# Mutating a minibinder against an Oenococcus oeni glutaredoxin-like protein

The target is the glutaredoxin-like protein of Oenococcus oeni.

Target sequence: MLIKVYTDQSIQSVATKKCLSNHHVDFKEIKAIGNKKVFDYLRKVKAKMLPYVETENDSWSGYRPDRLRKMIENKS

Starting binder sequence: SKESIERFDRYLPVMVRMLENYAKKKRRGESVLSEAELLSAFRRAAIENGLSEKEIKKYMSVFEEMIDSAKKQ

The predicted pose of the binder on its target:
């Protein structure tokens, strides 16, 4: 299952990546800063802020430790 | 270990809250802790929450990266 994390240099983006890495969850980081195509996509999907996390069946904006925990638990 | 992962998960939101408060004060022009003081506060909190020295060293690098992010806000 592919997990995409659209990031900037914010505290919340760093926290989201470190949570996933510490759980050994593979994800594709997509850096949004300076990338017009990525910003256009984020606007199209109505992402409210960065980080924006996209899984097969779900998506959310921001550092959401409760969402991350539930996703990680479902993969085990 | 699962226990180590759970301790990290418990502490990570604390690190985020600490640094978001720091960034908020900085934007307001209020007095803020130095990087050295932030790292010292992190270390004390980590010890109080039962992190080992090995875990503290690992998570210190995470906290340093988050400090750098917070300074840019």
């Amino acid at each position: 299952m592919l997990i995409k994390v659209y990031t900037d240099q914010s505290i919340q983006s760093v926290a989201t990546k470190k949570c996933l890495s510490n759980h050994h969850v593979d994800f594709k980081e997509i850096k949004a800063i300076g990338n017009k195509k990525v910003f256009d996509y984020l606007r199209k999907v109505k992402a409210k802020m960065l980080p924006y996390v996209e899984t097969e069946n779900d998506s959310w904006s921001g550092y959401r430790p409760d969402r991350l925990r539930k996703m990680i638990e479902n993969k085990s | 270990s699962k226990e180590s992962i759970e301790r990290f998960d418990r502490y990570l939101p604390v690190m985020v809250r600490m640094l978001e408060n720091y960034a908020k004060k900085k934007r307001r022009g209020e007095s803020v802790l130095s990087e050295a003081e932030l790292l010292s506060a992190f270390r004390r909190a980590a010890i109080e929450n039962g992190l080992s020295e090995k875990e503290i060293k690992k998570y210190m690098s995470v906290f340093e990266e988050m400090i750098d992010s917070a300074k840019k806000q």

All structures and outcomes here are computed, so each verdict rests on a prediction rather than a measurement.

## p.Pro13Val/p.Ser69Ala

The binder with p.Pro13Val/p.Ser69Ala is predicted to outbind the starting design and becomes the parent. In helix 1, valine keeps proline's contact with target Pro65 and may suit the helix better. In helix 3, alanine gives up serine's hydrogen bonds to the target backbone but still rests against target Ile11, whose backbone now bonds to binder Gln73. Neither mutation can be credited alone.

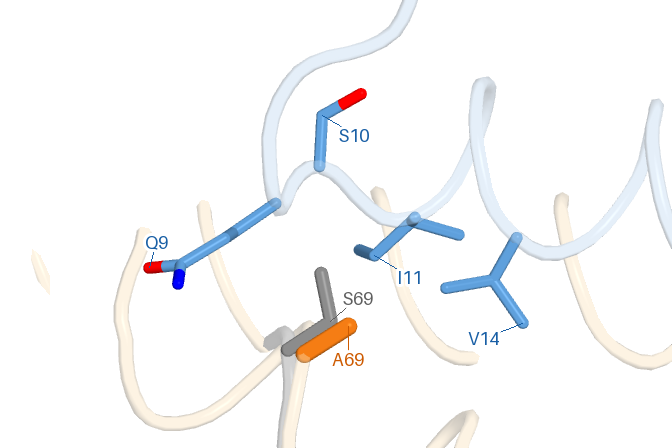
The p.Ser69Ala site, with the old side chain gray, the new one orange, and target Gln9, Ser10, Ile11 and Val14 blue. In every panel, a dashed line is a polar contact in that particular model; only those that persist from model to model count as bonds in the text.

## p.Ala69Glu

If p.Ala69Glu is made, binding is expected to be far poorer, so the parent stays. The side chain moves from target Ile11 to Val14, the binder shifts, and its Ile5 and Asp9 lose interactions with target His23. A negative charge is probably costly beside this nonpolar patch.

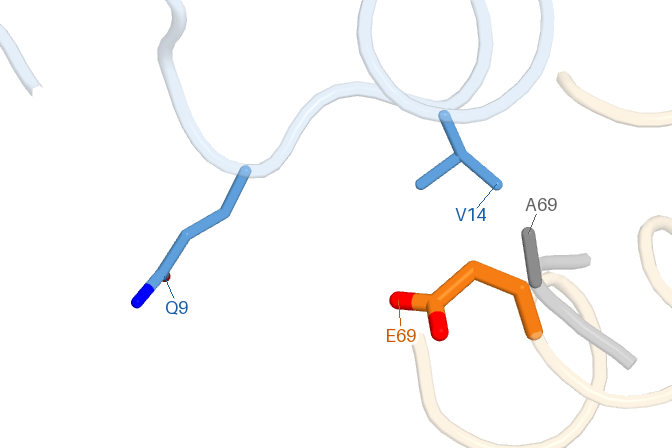
The p.Ala69Glu site with target Gln9 and Val14, the old binder superimposed on the new pose.

## p.Ala23Val/p.Met66Leu

The pair p.Ala23Val/p.Met66Leu is predicted to be binding-neutral and is not kept. Binder residue 23, in helix 1, only grazes target Ile11 either way. In helix 3, leucine covers target Val14 and Ala15 as methionine does, consistent with one nonpolar side chain standing in for another.

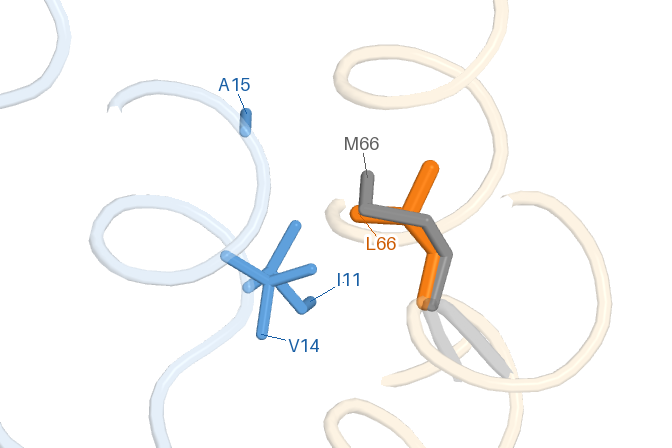
The p.Met66Leu site with target Ile11, Val14 and Ala15.

## p.Ile5Gln

The p.Ile5Gln variant shows neither gain nor loss in computed binding and is set aside. Glutamine preserves this helix 1 position's contact with target His23 and adds a hydrogen bond to the backbone of target Asn22. That bond may only repay the cost of taking an amide out of water.

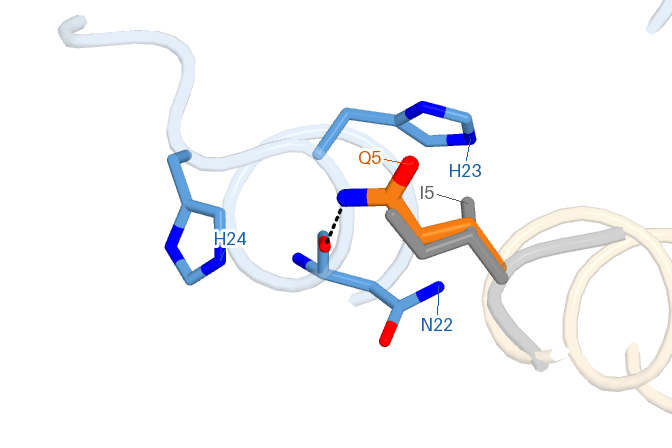
The p.Ile5Gln site with target Asn22, His23 and His24.

## p.Ile5Tyr/p.Phe8Leu

As a result of p.Ile5Tyr/p.Phe8Leu, predicted affinity falls sharply, and the variant is dropped. Tyrosine lies against target Asn22 and His23, but leucine fails to maintain phenylalanine's contacts with target Lys18 and Asn22. Binder Glu65 also loses its salt bridge to that lysine. Removing the ring at position 8 is a plausible cause, although the tyrosine may contribute.

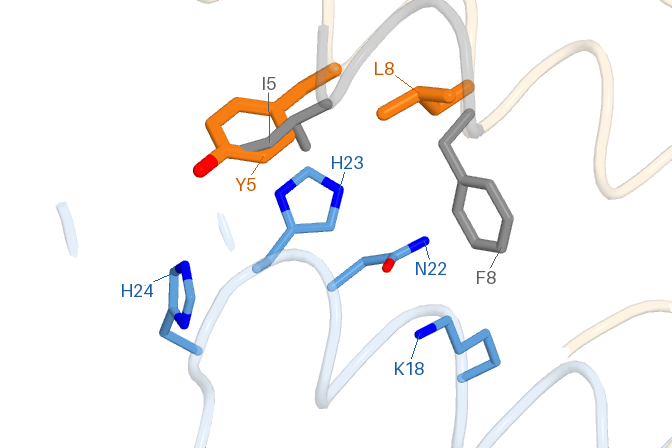
The p.Ile5Tyr/p.Phe8Leu sites with target Lys18, Asn22, His23 and His24.

## p.Ala45Lys

With p.Ala45Lys, the binder is predicted to hold the target more firmly, and this variant becomes the parent. Neither residue at this helix 2 position makes lasting contact with the target. Elsewhere, binder Val13 gains target Tyr63 and binder Lys72 gains target Gln9, while binder Leu12 leaves target Ala15. The benefit appears indirect, and the contacts do not establish its cause.

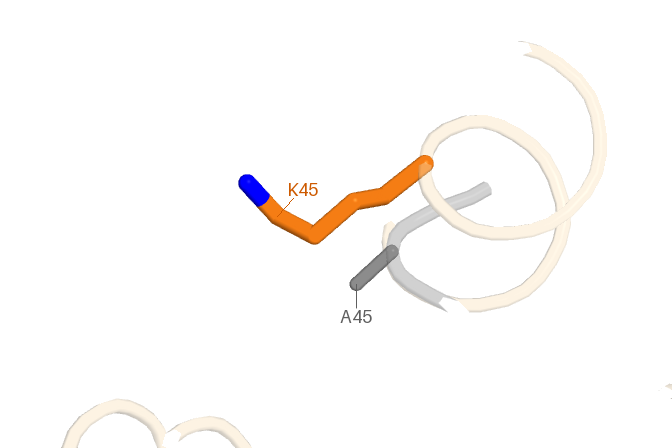
The p.Ala45Lys site, with no target residue near enough to draw.

## p.Leu19Tyr/p.Ala69Tyr

The binder with p.Leu19Tyr/p.Ala69Tyr roughly matches the parent in modelled binding and is not adopted. In helix 1, Tyr19 retains leucine's contact with target Ile11. Binder Tyr69 trades that isoleucine for target Gln9 and Val14 and hydrogen-bonds to the backbone of target Asp8. Losses elsewhere, including the contact of binder Phe8 with target Lys18, may offset these additions.

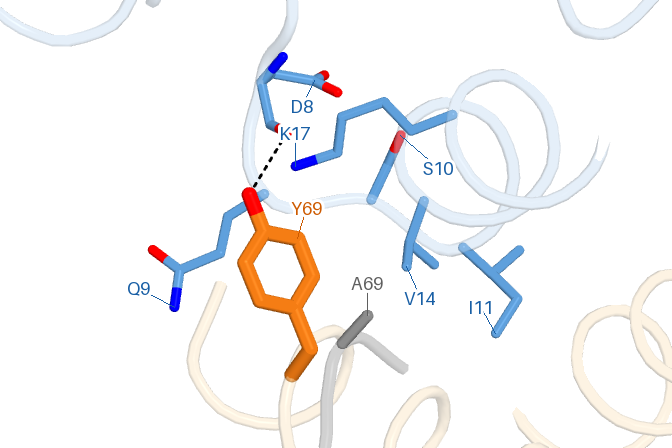
The p.Ala69Tyr site with target Asp8, Gln9, Ser10, Ile11, Val14 and Lys17.

## p.Leu19Ser/p.Met66Asn

If p.Leu19Ser/p.Met66Asn is made, binding is expected to be much weaker, so both mutations are discarded. Serine still touches target Ile11, but asparagine loses methionine's contact with target Val14 and only brushes the isoleucine. Smaller, polar side chains probably cover this hydrophobic patch poorly, though their separate effects are unknown.

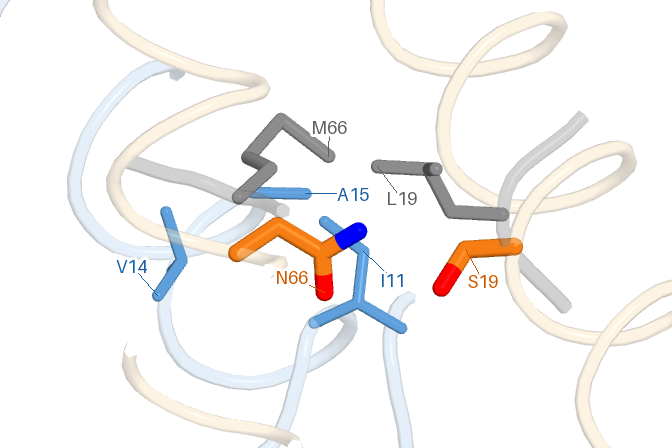
The p.Leu19Ser/p.Met66Asn sites with target Ile11, Val14 and Ala15.

## p.Ile5Gln/p.Ser40Lys

The combination p.Ile5Gln/p.Ser40Lys is a loss for predicted binding and is rejected. Glutamine, like isoleucine, contacts target Asn22 and His23, while position 40 in helix 2 engages the target in neither form. Binder Val13 loses target Tyr63, binder Lys72 loses target Gln9, and other contacts form. These scattered changes do not clearly assign the loss to either mutation.

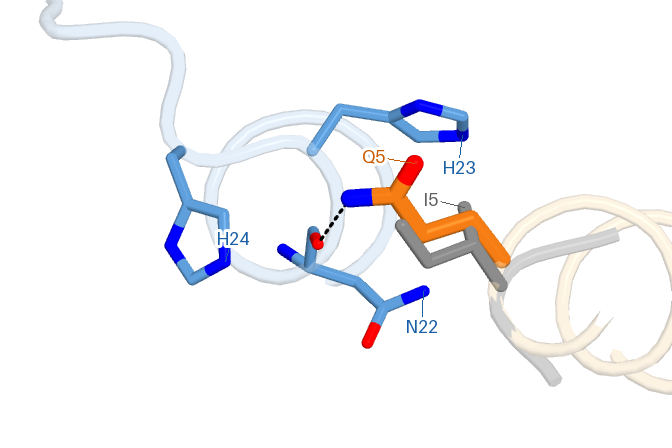
The p.Ile5Gln site with target Asn22, His23 and His24.

## p.Ala69Tyr

The p.Ala69Tyr variant brings no real change in predicted binding, and the parent stands. Tyrosine again exchanges target Ile11 for Gln9 and Val14, while binder Glu65 and Met66 lose their hold on that valine. Since so large a ring is tolerated, glutamate's earlier penalty probably reflects charge more than size.

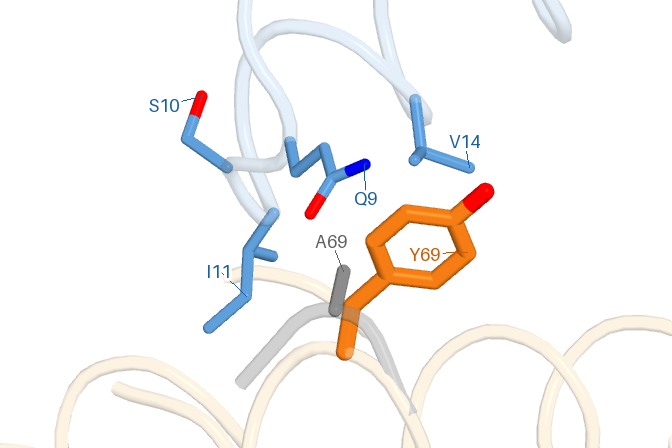
The p.Ala69Tyr site with target Gln9, Ser10, Ile11 and Val14.

## p.Ile5Gln/p.Lys24Arg

After p.Ile5Gln/p.Lys24Arg, computed affinity holds, and neither mutation is retained. Glutamine again bonds to the backbone of target Asn22 and keeps the contact with target His23. Position 24 in helix 1 stays positive and has no stable target partner. This second neutral result with glutamine suggests that p.Ser40Lys contributed to the earlier loss.

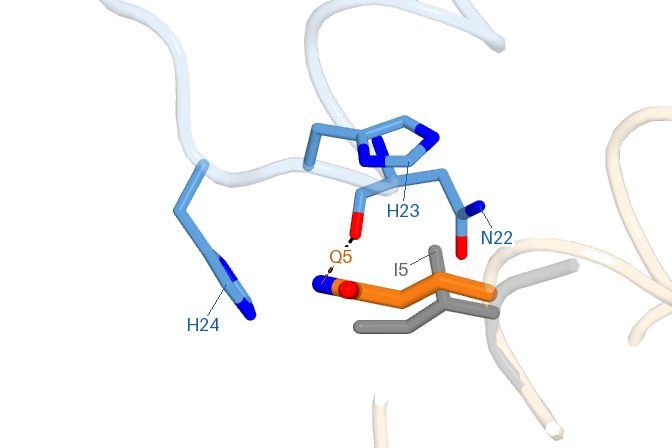
The p.Ile5Gln site with target Asn22, His23 and His24.

## p.Leu12Glu

With p.Leu12Glu, the binder is predicted to hold the target far less firmly, so leucine stays. In the parent, this helix 1 residue nestles against target Lys18 and Cys19. The variant cannot be placed reliably on the target, so its contacts are unknown. Burying a carboxylate probably costs more than the nearby lysine can repay.

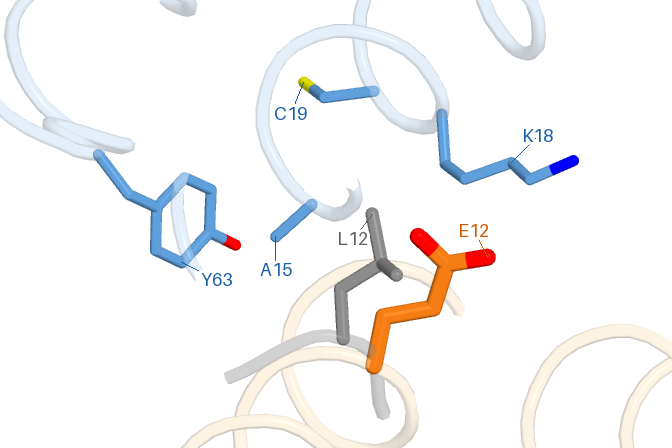
The p.Leu12Glu variant superimposed on the parent's pose, with target Ala15, Lys18, Cys19 and Tyr63.

## p.Gln73Leu

The binder with p.Gln73Leu underperforms the parent in predicted binding and is dropped. The binder's terminal glutamine lies against target Ser10 and Ile11 and hydrogen-bonds to the latter's backbone, whereas leucine finds no lasting contact. The amide probably helps secure the end of the chain.

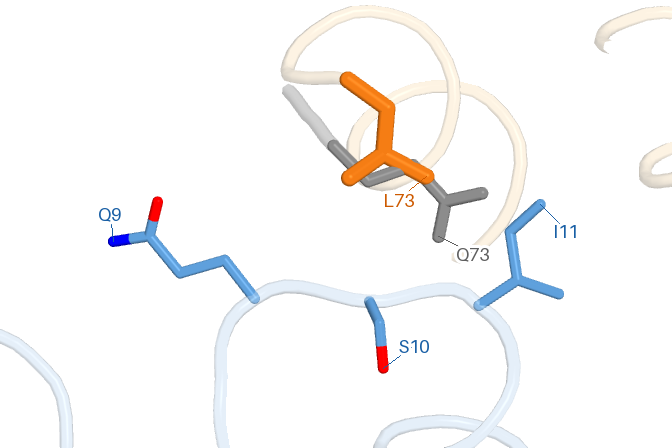
The p.Gln73Leu site with target Gln9, Ser10 and Ile11.

## p.Glu65Gln

If p.Glu65Gln is made, binding is expected to be comparable, and the parent is retained. This helix 3 residue loses contact with target Val14, and its salt bridge to target Lys18 becomes a hydrogen bond. The negative charge therefore seems dispensable.

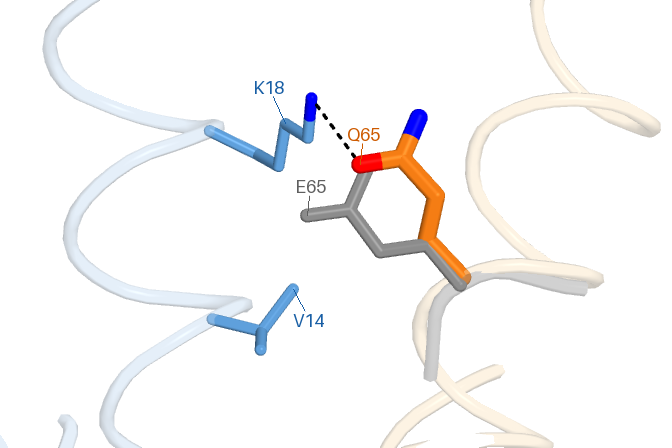
The p.Glu65Gln site with target Val14 and Lys18.

## p.Glu65Tyr

The mutation p.Glu65Tyr is neutral for modelled binding and is not carried forward. Tyrosine keeps the contact with target Val14 but forfeits the salt bridge to target Lys18. Exposed salt bridges often add little because water competes for both partners, which may apply here.

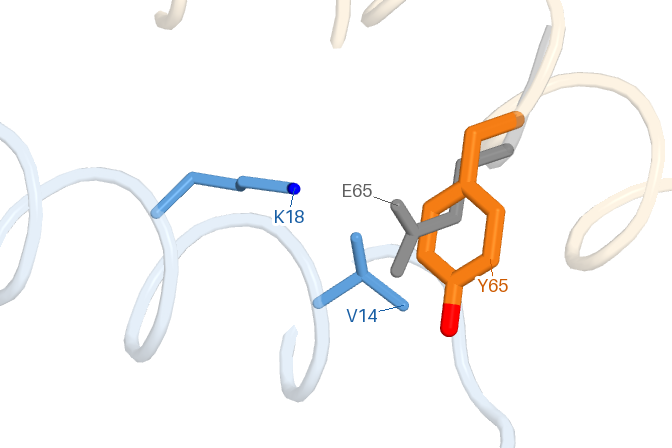
The p.Glu65Tyr site with target Val14 and Lys18.

## p.Lys72Ile

The p.Lys72Ile variant neither gains nor loses appreciably in predicted binding, so lysine remains. At the end of helix 3, lysine leans on target Gln9, which isoleucine scarcely reaches. That contact apparently contributes little.

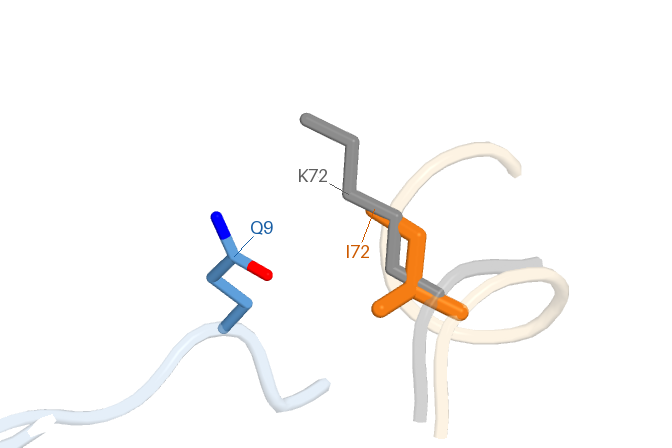
The p.Lys72Ile site with target Gln9.

## What this target wants from a binder

The best design carries p.Pro13Val/p.Ala45Lys/p.Ser69Ala. It is predicted to bind far better than the starting design, and its interface is modelled with confidence.

Final binder sequence: SKESIERFDRYLVVMVRMLENYAKKKRRGESVLSEAELLSAFRRKAIENGLSEKEIKKYMSVFEEMIDAAKKQ

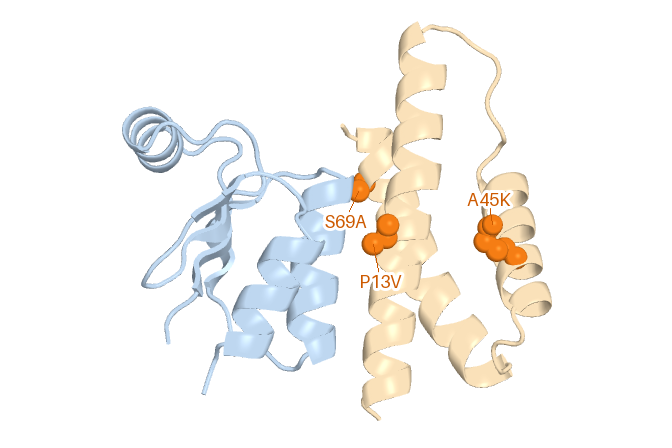
The final complex, with the target pale blue, the binder pale orange, and side chains that differ from the start as orange spheres.

The predictions favor nonpolar cover for target Ile11 and Val14, supplied by binder Val16, Leu19, Met66, Ala69 and Ala70, with leucine apparently acceptable at 66 and tyrosine at 69. Along helix 1, they favor hydrophobic Leu12 against target Lys18 and Cys19, and probably an aromatic ring at position 8 against target Lys18 and Asn22. Binder Val13 meets target Tyr63 and Pro65, although its benefit cannot be separated from that of Ala69.

Among polar binder residues, Gln73 is favored over leucine, probably for its hydrogen bond to the target backbone, and Lys45 helps from outside the interface. Binder Asp9 bonds to target Asn22 and His23 but is untested. Binder positions 5, 65 and 72 tolerate some substitutions without gain.

The predictions argue against glutamate at binder positions 12 and 69, small polar residues at 19 and 66 together, and tyrosine at 5 combined with leucine at 8. Lysine at 40 is also suspect.